# Reading the interface between a nanobody and a Paenibacillus HPt domain

The target was an HPt domain-containing protein from Paenibacillus, possibly just one domain of the full protein. Its site was mostly helical, with nonpolar side chains and threonines alongside charged residues.

Target sequence: MSMSQADKEKRMKEIVAKTKRLFLQDADRRAAELNERIASWRSRLPGHDAETANGLGDGLYRFAHTLKGVALTVGCDRLHRLSEAADSYSIQHLDAWTEDSLLQMISYIEELFTGLRGELQAEGLI

Starting nanobody (VHH, 119 residues): QVQLQESGGGLVQAGGSLRLSCAASGTIFSDGYTGWYRQAPGKQREWVAGILPDGRTNYADFVKGRFTISRDNAKNTVFLQMNSLKPEDTAVYYCNRRDFSEDPPNDPWGKGTQVTVSS

Predicted starting complex, target first:
């Protein structure tokens, strides 16, 4: 049986809403993992664990860059702006993270985490 | 099991065009977000374009106006039309139906398709 135009529109809205919720939930899980890594890195300051610092900087970059690409598309404008700021900063520091630049990146990322919590609350996911 | 296969890359002169394809099995493109990504040697993988189930699209600033993402639901295939190519577009291009995972062991990327733009 063919679906009416109204039925097709309703189904599509449901799929798009699900896509947004999955995006936010996935971002939340990644944010929790990154928060643990940030806390671990902070507890070793002044840091001399170059392996951990470089790995953390790359992880923070990938998080921001991916969110930048997806957030605007799914209609999360504030997340897009916050992720764009973090992405732009991180690009200047790839392969050359210092304690100071990483602390600044973490500041951008923590603002992004706050924005993410706001979106999760708005969707009733927390 | 989801499998994605990119194709359509190649060597092209600056100013030229290419059309990339991403065919899928084990998932339906119209049920979720699909993204195109690229990775040049020695650089991090970066987002290029995305398409929502309802057909809304968005693009990275560095490709806006030159690239177009589209989807053929009957063929379960997503495309990236790349026009006005520049040498800096040289990269391996990947599609990904799980657009939020960057953890290679749990959400692997395919082999991608090489795009090389000569000056």
């Amino acid at each position: 049986m063919s679906m009416s135009q109204a039925d097709k529109e309703k189904r599509m809205k449901e799929i798009v809403a699900k896509t947004k919720r999955l995006f936010l939930q996935d971002a939340d899980r990644r944010a929790a993992e990154l928060n643990e890594r940030i806390a671990s890195w902070r507890s070793r300051l002044p840091g001399h664990d170059a392996e951990t610092a470089n790995g953390l900087g790359d992880g923070l970059y990938r998080f921001a860059h991916t969110l930048k690409g997806v957030a605007l598309t799914v209609g999360c404008d504030r997340l897009h702006r916050l992720s764009e700021a973090a992405d732009s900063y991180s690009i200047q520091h790839l392969d050359a993270w210092t304690e100071d630049s990483l602390l600044q990146m973490i500041s951008y990322i923590e603002e992004l985490f706050t924005g993410l919590r706001g979106e999760l609350q708005a969707e009733g996911l927390i | 099991q989801v499998q994605l296969q990119e194709s359509g890359g190649g060597l092209v002169q600056a100013g030229g065009s290419l059309r990339l394809s991403c065919a899928a099995s084990g998932t339906i493109f119209s049920d979720g977000y699909t993204g195109w990504y690229r990775q040049a040697p020695g650089k991090q993988r970066e987002w290029v374009a995305g398409i929502l189930p309802d057909g809304r699209t968005n693009y990275a600033d560095f490709v806006k106006g030159r690239f177009t993402i589209s989807r053929d639901n009957a063929k379960n295939t997503v495309f990236l039309q790349m026009n006005s190519l520049k040498p800096e577009d040289t990269a391996v291009y990947y599609c990904n139906r799980r657009d939020f995972s960057e953890d290679p062991p749990n959400d692997p990327w395919g082999k991608g398709t090489q795009v090389t733009v000569s000056s």

Numbering runs sequentially along each chain and follows no antibody scheme. All structures and binding outcomes here were computed, with no measured affinities behind them. Each variant was compared with the parent sequence, meaning the best design up to that point.

## 1. S30A and D103N

Together, S30A in CDR1 and D103N in CDR3 were predicted to leave binding about unchanged. S30 had grazed target I15, whereas alanine made no lasting contact. D103 had lacked a steady partner, and asparagine only brushed target R29. Both positions looked peripheral, and the parent sequence stayed.

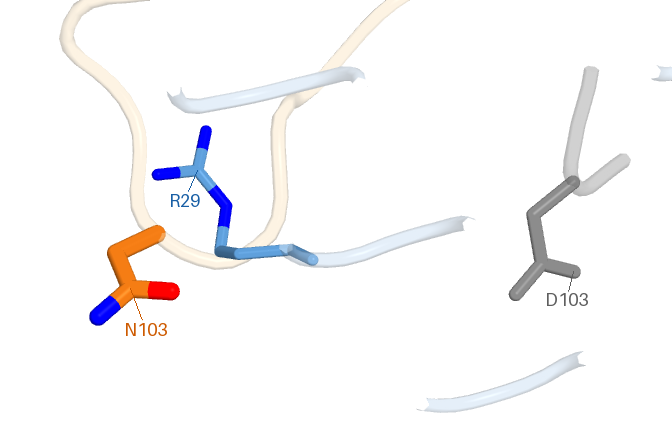
D103N near target R29, with the old binder laid onto the new pose; the old side chain is gray, the new one orange and target residues blue. The close-ups each come from a single predicted structure, whose polar contacts are dashed; the text counts only contacts that most of the models share.

## 2. R56K and N58R

The CDR2 pair R56K and N58R was predicted to boost binding greatly. R56 had skimmed target V16 and T73, and lysine skimmed only T73. N58 had rested against target L72, while arginine covered both L72 and T73, plausibly using its long aliphatic stem.

Framework Q44 and W47 also gained packing on target L94 and L72, respectively, although binder F100 lost target L22. Neither substitution could be credited alone, and both entered the parent sequence.

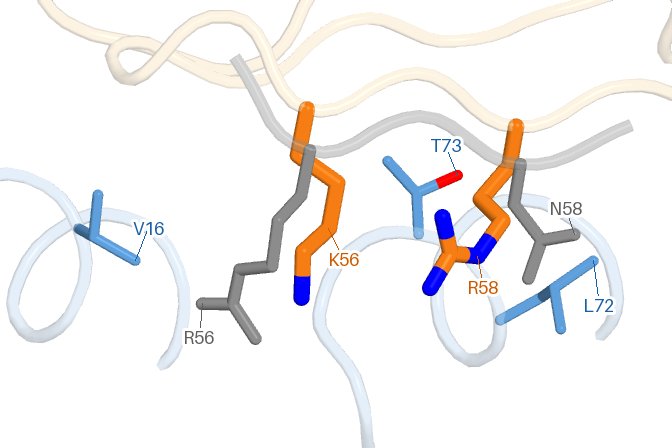
N58R and R56K with target V16, L72 and T73.

## 3. D31E

A boost in binding was predicted for D31E in CDR1. Both acids touched target I15 and T19 only lightly, so the local contacts did not explain the gain. Elsewhere, binder P53 picked up target V16 and F100 regained target L22, while W47 lost its backbone hydrogen bond to target H65. E31 was carried forward.

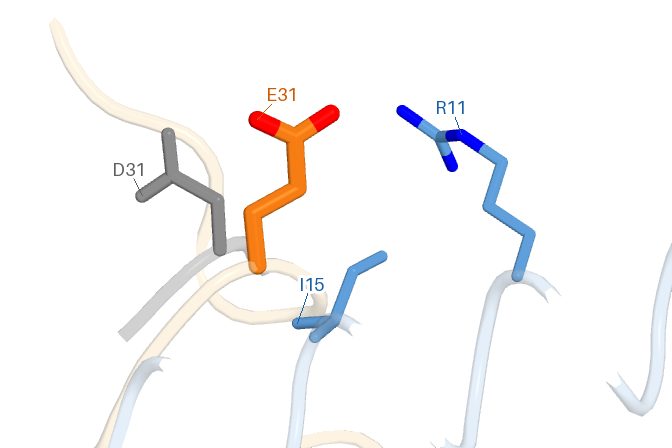
D31E with target R11 and I15.

## 4. L52D

L52D in CDR2 was predicted to diminish binding sharply. Leucine had packed against target T73 and V74, but the aspartate variant could not be placed reliably. Burying a short, charged side chain against those methyl groups probably cost too much in lost hydration. L52 was retained.

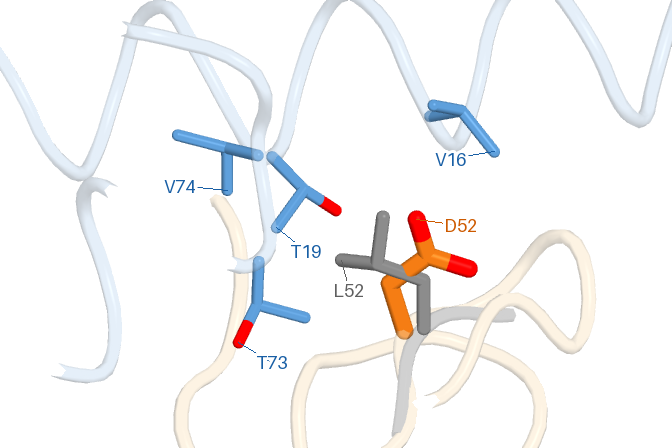
L52D laid onto the earlier design's pose, with target V16, T19, T73 and V74.

## 5. P53F

With P53F, also in CDR2, predicted binding was greatly diminished. Proline had sat against target I15 and V16, and no dependable complex emerged with phenylalanine. Hydrophobicity alone was apparently insufficient: the larger ring may have crowded the helix, or the loop may have needed proline's rigidity. The substitution was dropped.

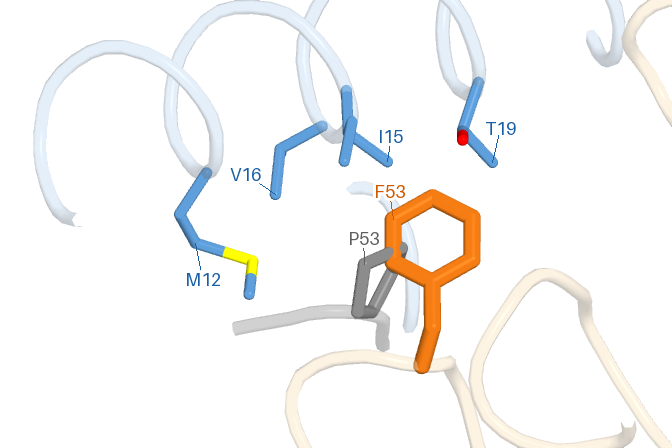
P53F with target M12, I15, V16 and T19.

## 6. L52M and R98G

Combining L52M in CDR2 with R98G in CDR3 was predicted to boost binding. Methionine kept leucine's contacts with target T73 and V74 and added T19, consistent with a flexible, nonpolar chain fitting between helices. R98 had only grazed target D26, and glycine had no steady partner.

Binder W47 recovered its hydrogen bond to target H65, and P53 traded target V16 for T19. Binder D61 also no longer sat close to the like-charged target E84. Both substitutions joined the parent sequence, their separate contributions unresolved.

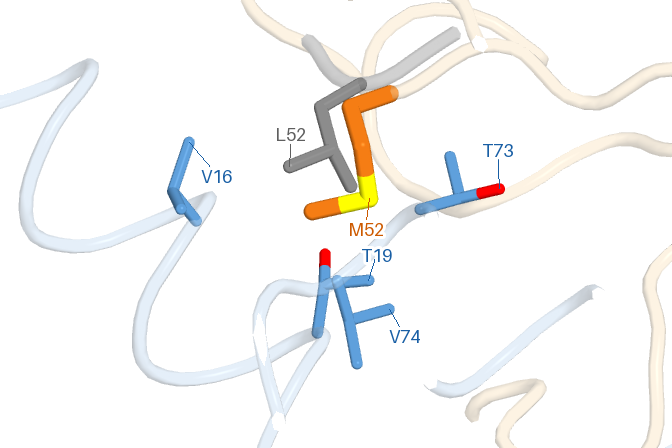
L52M with target V16, T19, T73 and V74.

## 7. F100P

F100P in CDR3 was predicted to diminish binding severely. Phenylalanine had packed on target F23, whereas the proline variant had no trustworthy pose. Proline removed the aromatic ring and restricted the backbone, either of which could have unseated the loop. F100 stayed.

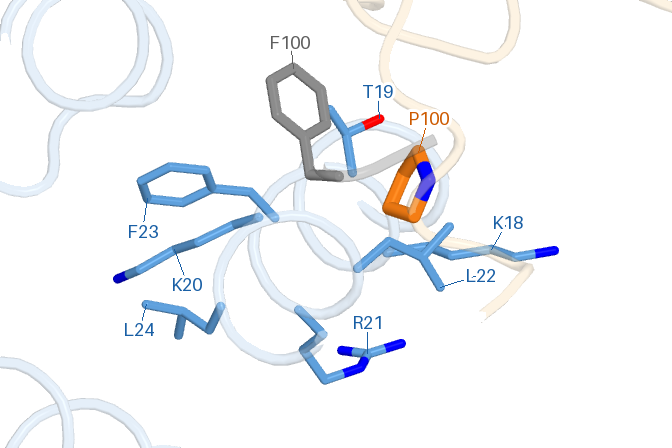
F100P laid onto the earlier design's pose, with target residues K18 through L24.

## 8. P53H

The prediction for P53H in CDR2 was strongly diminished binding. Proline had been nestled against target I15 and T19, and histidine left the binding mode uncertain. As with phenylalanine, extra bulk or lost loop rigidity was a plausible cause. The parent sequence kept proline.

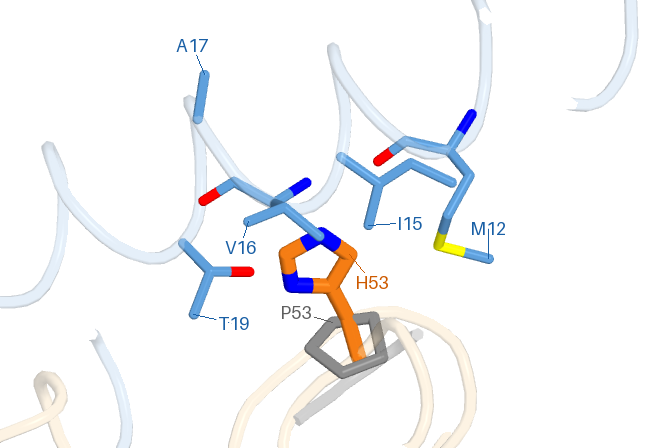
P53H laid onto the earlier design's pose, with target M12, I15, V16, A17 and T19.

## 9. K56P

Making K56P in CDR2 was predicted to diminish binding greatly. In this parent sequence, lysine donated a hydrogen bond to the backbone of target T73. Proline could not supply that bond and may also have distorted the loop. No convincing pose was found, so K56 remained.

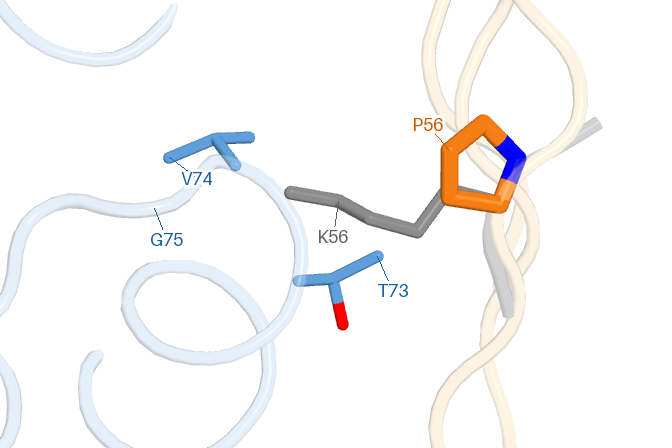
K56P laid onto the earlier design's pose, with target T73, V74 and G75.

## 10. D99G

D99G in CDR3 was predicted to boost binding. Aspartate had sat near target D26, placing two negative charges together. Glycine merely brushed target T66, but binder E102 gained a salt bridge to target R62. The benefit probably came from relieving repulsion, perhaps helped by a more flexible loop. G99 became part of the parent sequence.

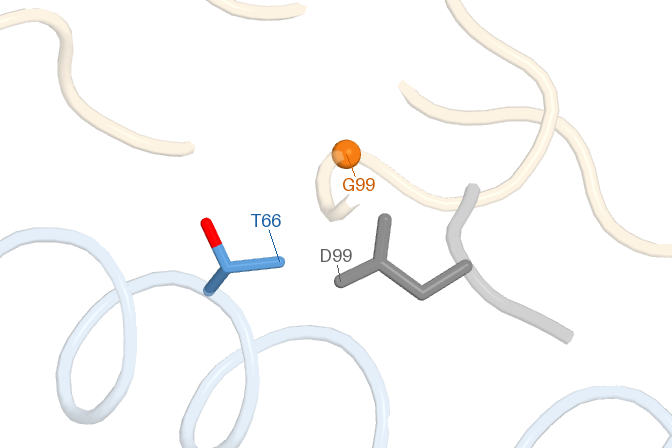
D99G near target T66, with the old binder laid onto the new pose.

## 11. G50Y and D54N

Binding was predicted to diminish sharply with the CDR2 pair G50Y and D54N. G50 had lightly touched target T73, and D54 had packed on target M12 and V16. The variant could not be positioned with confidence. Tyrosine may have lacked room, or losing the charge at 54 may have mattered, but the two effects could not be separated. Neither substitution was kept.

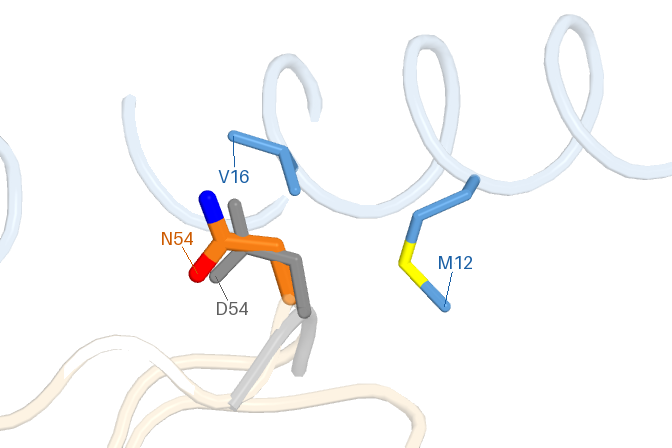
D54N laid onto the earlier design's pose, with target M12 and V16.

## 12. G32D and P53Y

Pairing G32D in CDR1 with P53Y in CDR2 was predicted to diminish binding greatly. G32 had grazed target T19, while P53 had lain against target I15 and T19. No reliable pose remained. Tyrosine matched the pattern of other aromatic rings at 53, although the added aspartate could also have contributed. The parent sequence was unchanged.

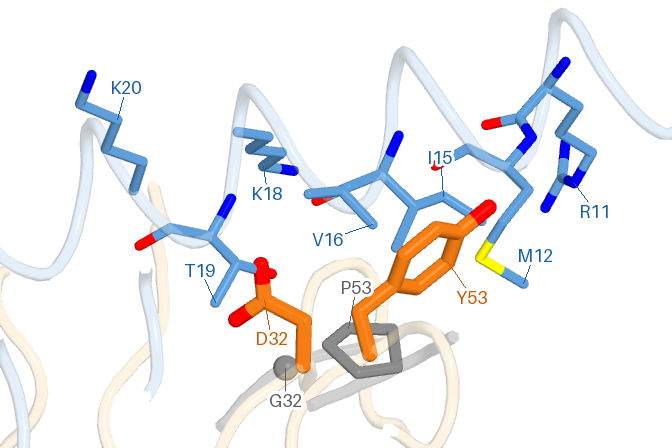
P53Y and G32D laid onto the earlier design's pose, with target residues including I15, V16 and T19.

## 13. D54Y

On its own, D54Y in CDR2 was predicted to diminish binding heavily. Aspartate had rested on target M12 and V16. Those nonpolar neighbors might seem to suit tyrosine, yet the resulting pose was unreliable. The contacts did not explain this, though aspartate may have supported the shape of the CDR2 turn. D54 was retained.

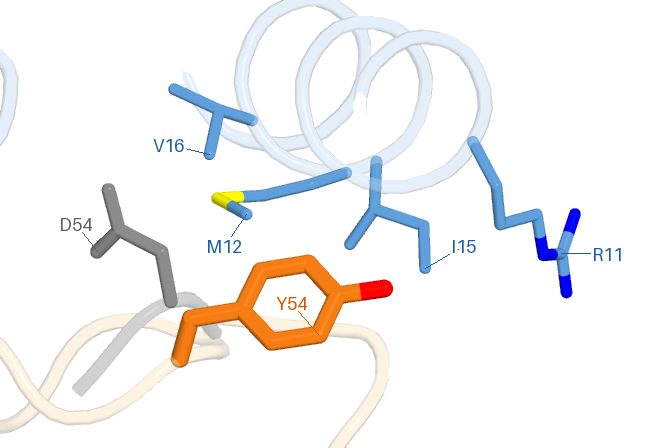
D54Y with target R11, M12, I15 and V16.

## 14. R58V

For R58V in CDR2, the prediction was greatly diminished binding. Arginine had stretched across target L72 and T73, while valine yielded no credible complex. Since asparagine had also packed on L72, the trouble may have been valine's short, branched shape or its lack of a polar tip. R58 stayed.

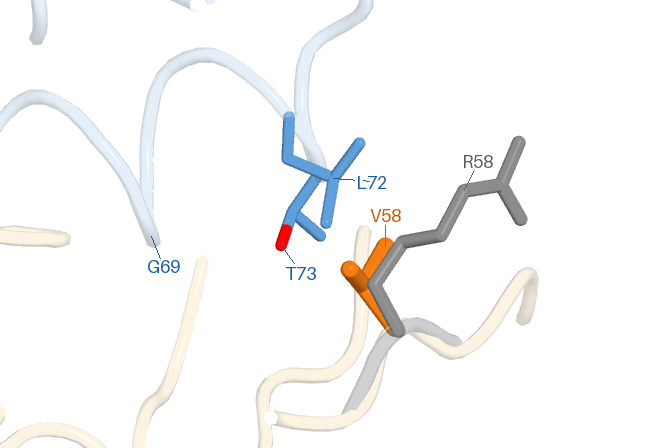
R58V laid onto the earlier design's pose, with target G69, L72 and T73.

## 15. F100S

F100S in CDR3 was predicted to diminish binding drastically. In this parent sequence, phenylalanine was surrounded by target F23, D26, A27, R30, F63, T66 and L67. Small, polar serine could not fill that space, and its pose was uncertain. Together with the proline result, this suggested that the large nonpolar ring itself mattered. The substitution was discarded.

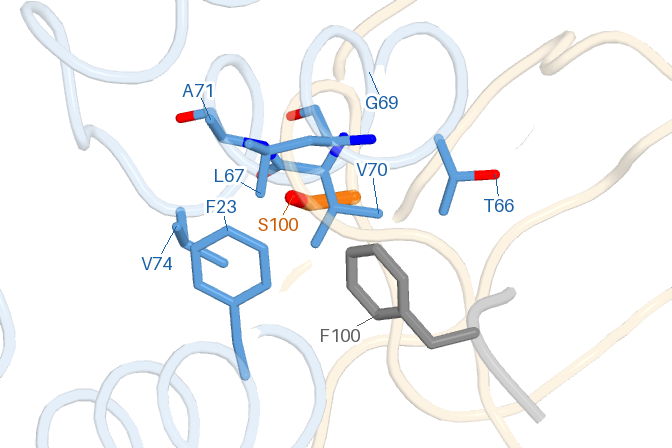
F100S laid onto the earlier design's pose, with target residues including F23, T66, L67 and V70.

## The final design and what the target wanted

The best design was variant 10, carrying D31E, L52M, R56K, N58R, R98G and D99G. Relative to the start, these were together predicted to boost binding greatly, and the interface was modelled with confidence.

Final sequence: QVQLQESGGGLVQAGGSLRLSCAASGTIFSEGYTGWYRQAPGKQREWVAGIMPDGKTRYADFVKGRFTISRDNAKNTVFLQMNSLKPEDTAVYYCNRGGFSEDPPNDPWGKGTQVTVSS

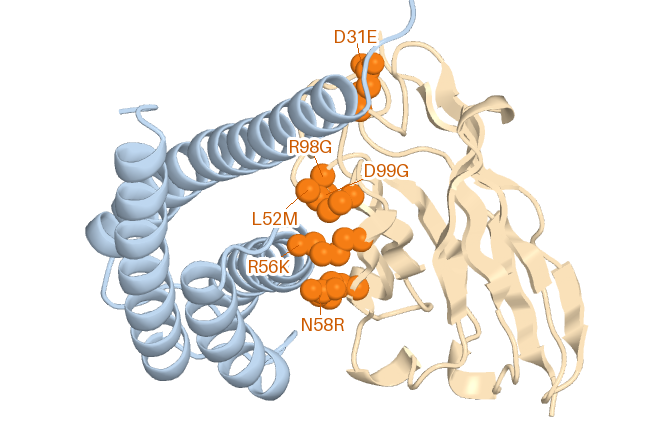
The whole final complex, with the target pale blue, the binder pale orange and side chains that differ from the start as orange spheres.

In CDR3, the predictions favored a large aromatic side chain at 100, seated among target F23, F63 and L67. They also favored glycine over an acid at 99, near target D26. Acidic E102 formed salt bridges with target R30 and R62, although it was never varied.

In CDR2, they favored a nonpolar chain such as methionine at 52 against target T19, T73 and V74, compact proline at 53 against target I15 and T19, and aspartate at 54 beside target M12 and V16. Long side chains with polar tips suited 56 and 58, where lysine bonded to the target T73 backbone and arginine covered target L72 and T73.

Binder Y33 packed on target V70 and T73, while framework Q44, E46 and W47 extended the interface across target D58, Y61, R62, H65, G69, L72 and L94. None of these binder positions was tested by substitution.

The predictions argued against aspartate at 52, aromatic rings at 53, tyrosine at 54, proline at 56, valine at 58, and small replacements for F100.